User: The target is a DUF2007 domain-containing protein from Gammaproteobacteria, possibly just one domain of it, and the binder is an antibody Fv.

Target sequence: MKPVYHPQNTIEAHLIRGMLAQQGIECVIQGEYLQGGLGELPMAGTLAVLVSENTFDSAREIIASYEQSLLA

Starting Fv: VH: EVQLQQSGPELVKPGASVKISCKASGYTFTKSLMNWVKQSHGKSLEWIGNILPGIGHTSYNQKFKGKATLTVDKSSTTAYMELRSLTSEDSAVYYCTRIEFSQAAFDYWGQGTTLTVSS VL: DIVMTQSHKFMSTSVGDRVSITCKASQDIGNDLAWYQQKPGQSPKLLIYSASNRFTGVPDRFTGSGSGTDFTFTISSVQAEDLAVYYCQQLHSVPLTFGGGTKLEIK

Co-folded model of the target and the binder:
Amino acid sequence: MKPVYHPQNTIEAHLIRGMLAQQGIECVIQGEYLQGGLGELPMAGTLAVLVSENTFDSAREIIASYEQSLLA
Amino acid sequence: EVQLQQSGPELVKPGASVKISCKASGYTFTKSLMNWVKQSHGKSLEWIGNILPGIGHTSYNQKFKGKATLTVDKSSTTAYMELRSLTSEDSAVYYCTRIEFSQAAFDYWGQGTTLTVSS
Amino acid sequence: DIVMTQSHKFMSTSVGDRVSITCKASQDIGNDLAWYQQKPGQSPKLLIYSASNRFTGVPDRFTGSGSGTDFTFTISSVQAEDLAVYYCQQLHSVPLTFGGGTKLEIK
């Protein structure tokens, strides 16, 4: 599993998960599981979206398009 | 100042469709999630779904898949929700509301659109 | 789906009193919780985000506390204009879900 994006909060994390899932890419949101199960409080700058190494490049393309849309 | 201005009340017959608009101003439309919320008589609030206007990505509450369709027009900074195959259970007040990624909450709300479905 | 429970549908209080409204999540949501006020005939308004942070312009008599599954919204000295329904909402995962609301009545 490799980090592909560091969302600001769980809302952005879930948005990224939804975009990846729409393209058949599964991911894990790290930082919600600091002590196992769902984390009680994500730490600032510790949320990460992780994908498998064999889907990393495809996930990065989707996320790059998303990041570009925020600049417009 | 952030404003979300919704289209006016709708009175429609069962089986029809309706399209509710939400005109956004006072912020960068493409950088925030636009969300839609149903408020049924008796005061319950239900999240319908959202859209990211910059790329058109939508997420739906499974309960509303097939009922609601979310779209945007970026040039007019307007979000739309279409509700199809209306029944009396669709009678409610509908809100648009936004999430900005720096704050995880519905910080600004439209004034609401009352939909009445009656025969 | 994460179920948000507000155990009291109604609460009565008097001007000047302290009141607390509770909200329980069916699973750990960290601090991904907001509180809204809805006055009669109005749309909801954000009061508290991230469990404990007041939104811009919200009076300091409104506070939020808690994390994980148990959350509390407190009005330290109730005013007549605080007559409203108060909703909690989780923003931890989709579908985003609301509590059933607590109507605050002022004697």

What does the site look like?

Model: It is mostly helical. Target I11, L15, M19, Y66 and L70 offer a hydrophobic surface, accompanied by polar N9, T10, H14 and Q22. The heavy chain (HC) covers most of the hydrophobic residues, while the light chain (LC) meets T10, I11 and H14. Numbering is sequential along each chain. All structures and outcomes here come from computation, not measurement.

User: What do HC I55→L and HC F101→L do together?

Model: They bring a large predicted gain, and this design becomes the incumbent. In CDR-H2, HC residue 55 trades target M19 for Y66 and S69. In CDR-H3, HC residue 101 keeps its backbone hydrogen bond to target N9 but gives up contact with E12 and L15. The leucines may simply fit better, though neither mutation can be credited alone.

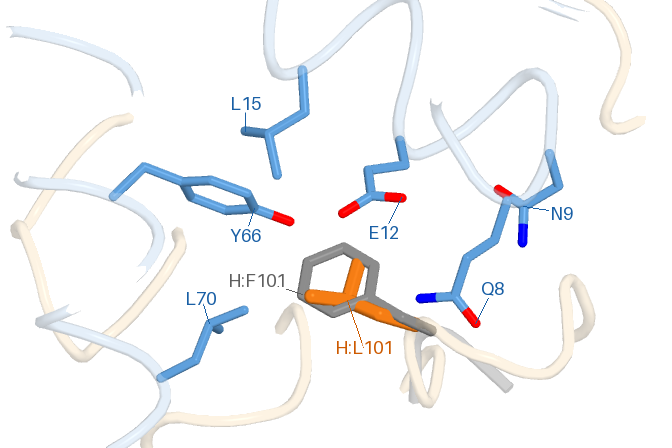
HC F101→L is shown with the old side chain gray, the new one orange, and target residues including N9, E12 and L15 blue. These views use one predicted model apiece and draw its polar contacts as dashes; the description keeps to bonds found in a majority of the models.

User: How about HC S102→N with LC L91→G?

Model: The pair is predicted to be damaging. HC residue 102 only grazes target Q8 and N9 either way. LC G91 retains the backbone hydrogen bond to target T10 but has no side chain to cover I11. HC A104 picks up I11, while HC H57 loses its packing against target Q22. Removing the leucine is a plausible cause.

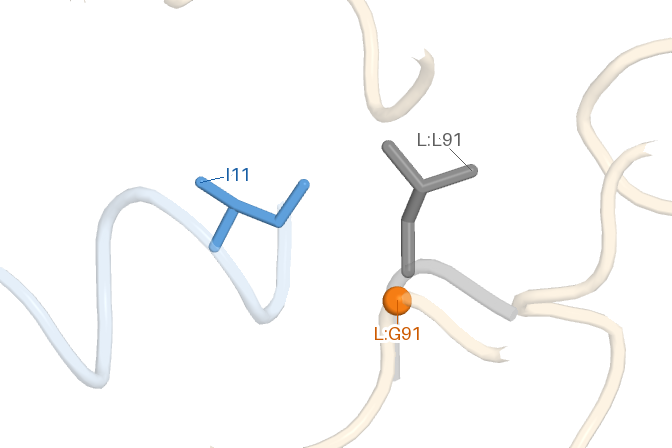
LC L91→G is shown beside target I11.

User: And HC G54→W with LC N31→S?

Model: This round gives a large predicted loss. The tryptophan rests against target S69, which glycine only brushed, LC residue 31 loses a faint contact with target P42, and HC H57 loses its packing against target Q22. A bulky ring may strain a loop shaped around glycine, but the round does not separate the mutations.

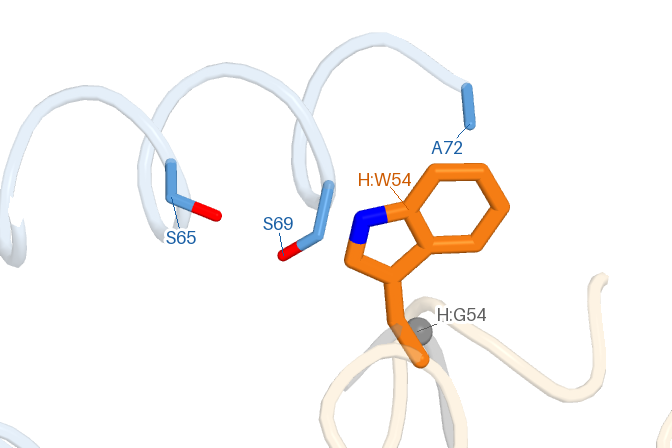
HC G54→W appears with target S65, S69 and A72.

User: What follows from HC L55→R plus LC D32→I?

Model: They are predicted to be severely damaging. In the incumbent, HC L55 lies against target Y66 and S69, and LC D32 hydrogen-bonds to target T10. The mutant cannot be placed reliably, so its contacts are unknown. Adding charge at a hydrophobic contact and removing a hydrogen-bond acceptor could each be costly.

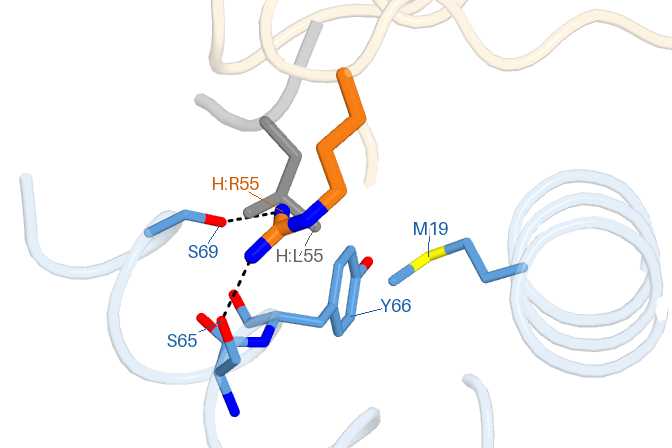
HC L55→R is drawn with target M19, Y66 and S69.

User: What about HC L55→Q alone?

Model: That is a predicted loss. Glutamine touches target M19 in place of Y66 and S69. It is near leucine in size but polar, which suggests that this position prefers a nonpolar surface against the tyrosine ring.

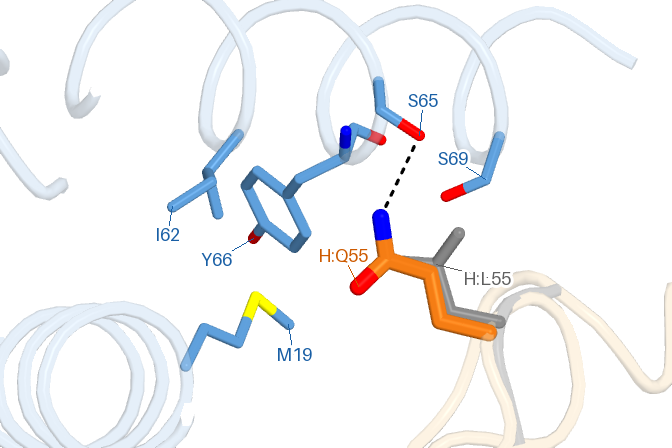
HC L55→Q is shown among target M19, Y66 and S69.

User: How does LC D32→Q fare?

Model: It is predicted to be damaging. The aspartate's hydrogen bond to target T10 gives way to glancing contacts with T10 and Q35, and LC S93 comes off target H14. Glutamine can also accept hydrogen bonds, so aspartate's shorter reach or its charge probably suits the threonine hydroxyl better.

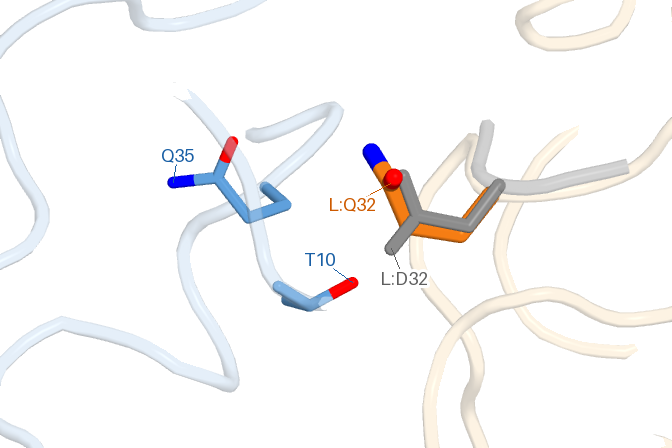
LC D32→Q appears beside target T10 and Q35.

User: What happens with HC L52→G?

Model: The predicted loss is large. This CDR-H2 leucine sits against target Y66, and without it no dependable binding arrangement emerges. Glycine removes hydrophobic surface and loosens the backbone, either of which could matter.

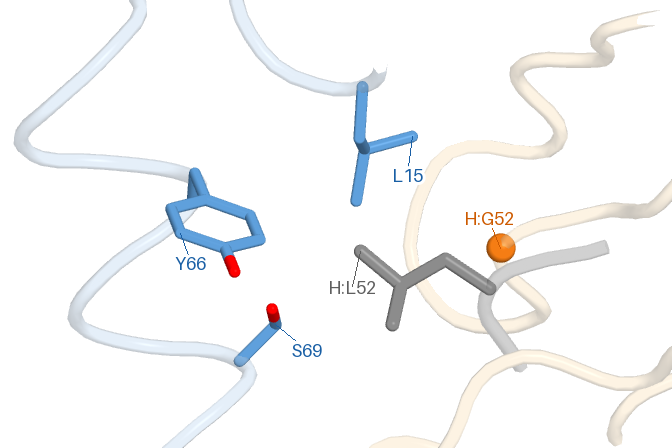
HC L52→G is drawn with target L15, Y66 and S69.

User: And HC K31→E together with HC G54→R?

Model: These are predicted to be strongly damaging. Beforehand, HC K31 leans on target L70 and HC G54 skims S69; afterward, the complex is too uncertain to read. The charge reversal may be responsible, although both rounds replacing G54 fare badly, hinting that a large residue is unwelcome there.

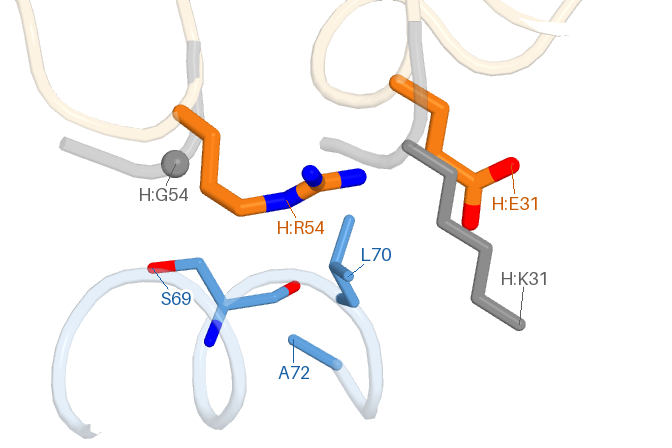
HC G54→R and HC K31→E are shown with target S69, L70 and A72.

User: What does LC L91→Y do?

Model: It produces a predicted loss. Tyrosine preserves both the backbone hydrogen bond to target T10 and the contact with I11. HC A104 also reaches I11, while LC S93 leaves target H14. These contacts do not clearly explain the result, though with the glycine round they suggest that leucine's intermediate size fits best.

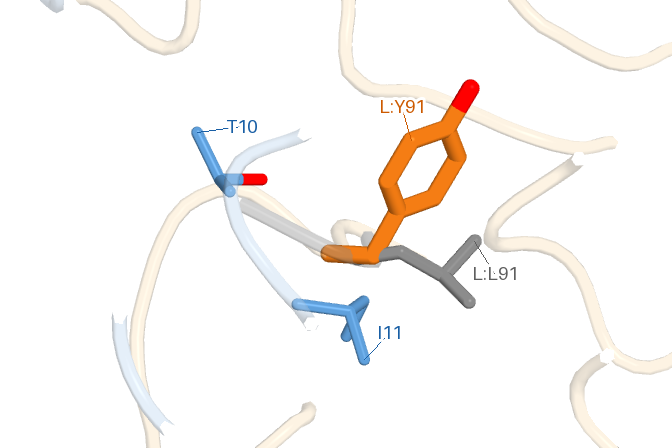
LC L91→Y appears next to target T10 and I11.

User: How about HC L33→H with HC A104→S?

Model: A large predicted loss follows. In the incumbent, HC L33 meets target L15 and HC A104 meets N9, but the mutant has no trustworthy placement. Both mutations add polar groups, which may be expensive to bury without hydrogen-bond partners.

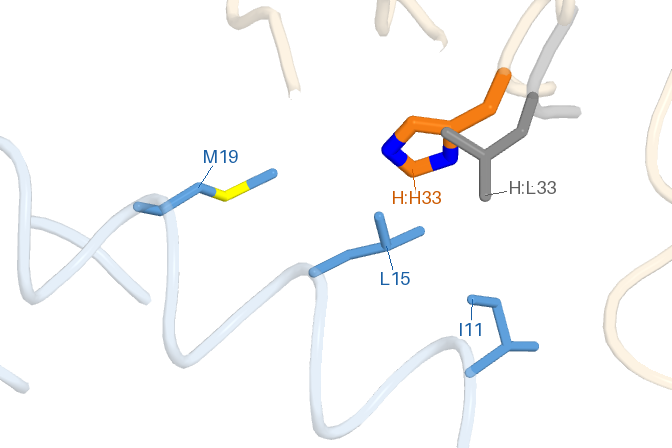
HC L33→H is drawn with target I11, L15 and M19.

User: What is the effect of HC I99→Q?

Model: It is predicted to be highly damaging. The CDR-H3 isoleucine nestles against target I11, whereas glutamine hydrogen-bonds to target Q22 with the antibody docked differently. The hydrophobic contact probably helps anchor the original arrangement, and a new hydrogen bond is no sure sign of improvement.

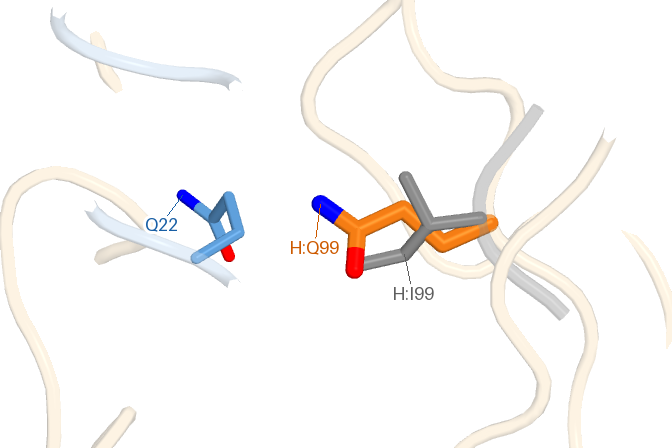
HC I99→Q is shown with target Q22, the old binder laid onto the new pose.

User: And HC A104→D?

Model: Here too the predicted loss is large. Aspartate contacts target N9 just as alanine does, and LC S93 slips from target H14. So small a change in contacts hardly accounts for it; the likelier cost is stripping water from a carboxylate near hydrophobic target I11.

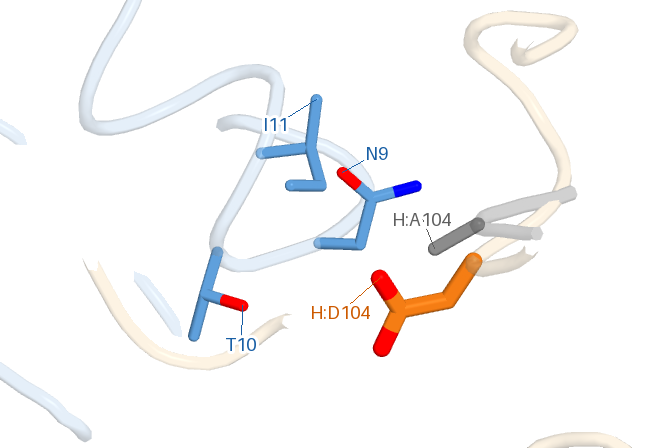
HC A104→D appears with target N9, T10 and I11.

User: What comes of HC L101→M with HC S102→F?

Model: The combination is predicted to be damaging. HC M101 keeps the backbone hydrogen bond to target N9 and adds L15, HC F102 presses on target Q8 where serine was peripheral, and HC L55 gains target M19. The added contacts leave the loss unexplained. The incumbent still carries only the first round's mutations.

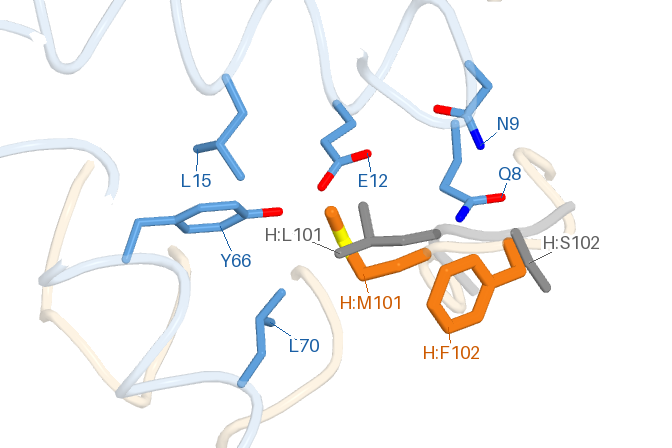
HC L101→M and HC S102→F are drawn with target Q8, N9 and L15.

User: How does HC L52→F turn out?

Model: It is predicted to be advantageous and joins the incumbent. Where leucine engaged target Y66, phenylalanine spans L15, Y66 and L70. HC L101 also gains target E12, while LC S93 loses H14. The broad ring seems to bridge hydrophobic residues from separate helices, consistent with the poor showing of glycine here.

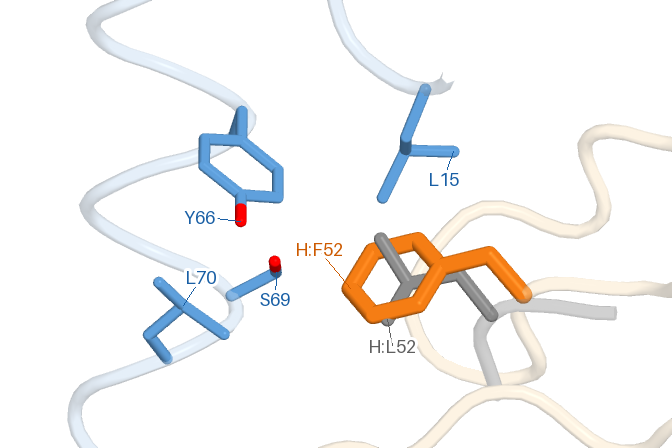
HC L52→F is shown among target L15, Y66 and L70.

User: What about LC V94→L?

Model: This is a predicted gain, so it is carried forward. Valine in CDR-L3 scarcely reaches target H14, but leucine lies against it, while HC L101 lets go of target E12. The extra carbon plausibly closes a gap beside the histidine ring.

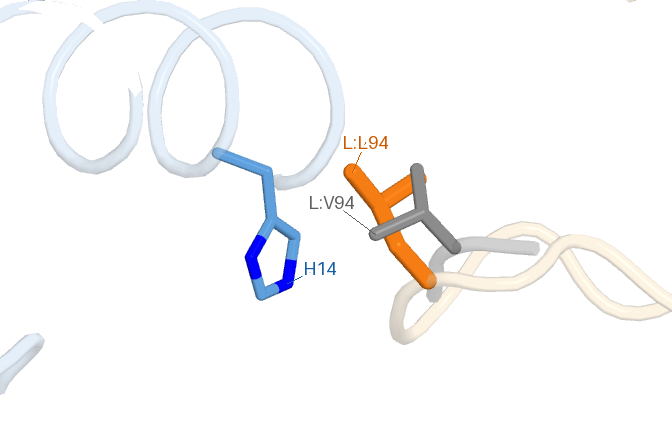
LC V94→L appears beside target H14.

User: And HC H57→F?

Model: It is predicted to be tolerated, with no clear change, and the incumbent keeps histidine. Both rings cover target L15, G18 and M19. Phenylalanine replaces the hydrogen bond to target Q22 with simple packing, suggesting that a ring here can do without that bond.

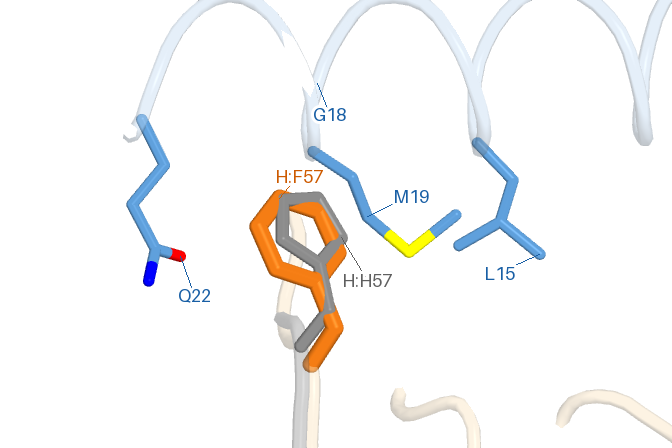
HC H57→F is drawn with target L15, G18, M19 and Q22.

User: What does LC N31→S do by itself?

Model: The prediction is neutral, and the incumbent stands. Asparagine only brushes target G39, and serine makes no consistent contact. This points toward HC G54→W as the source of their earlier joint loss, although the surrounding design has since changed.

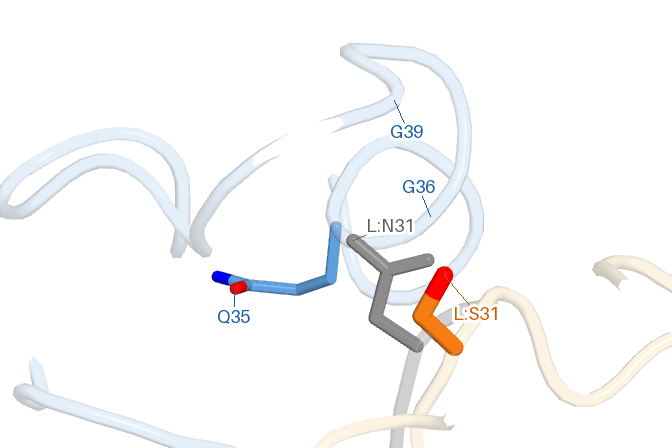
LC N31→S is shown with target Q35, G36 and G39.

User: Which design is best overall?

Model: It carries HC L52→F, HC I55→L, HC F101→L and LC V94→L, a large predicted gain over the start, with a confidently modelled interface.

Final Fv: VH: EVQLQQSGPELVKPGASVKISCKASGYTFTKSLMNWVKQSHGKSLEWIGNIFPGLGHTSYNQKFKGKATLTVDKSSTTAYMELRSLTSEDSAVYYCTRIELSQAAFDYWGQGTTLTVSS VL: DIVMTQSHKFMSTSVGDRVSITCKASQDIGNDLAWYQQKPGQSPKLLIYSASNRFTGVPDRFTGSGSGTDFTFTISSVQAEDLAVYYCQQLHSLPLTFGGGTKLEIK

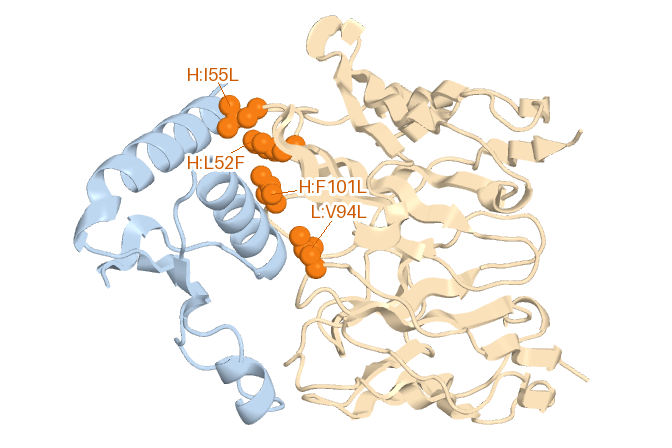
The whole final complex is shown with the target pale blue, the binder pale orange, and side chains that differ from the start as orange spheres.

User: What does this target want from a binder?

Model: The predictions favor well-fitted hydrophobic side chains over its helices. An aromatic ring at HC 52 spans target L15, Y66 and L70, supported by leucines at HC 33, 55 and 101, by HC K31 against L70, and by histidine or phenylalanine at HC 57. Target I11 is best enclosed by aliphatic residues: HC I99, a small HC A104, LC L91 and LC L96. Leucine at LC 94 reaches target H14.

The favored polar links mostly use the binder's backbone, from HC L101 to target N9, LC L91 to T10 and LC H92 to H14, and aspartate is preferred to glutamine at LC 32.

The predictions disfavor glutamine at HC 55 or 99, aspartate at HC 104, glycine at HC 52, tyrosine at LC 91 and, less certainly, bulk at HC 54. Added size appears to pay where it extends a hydrophobic fit, but extra contacts alone do not promise stronger predicted binding.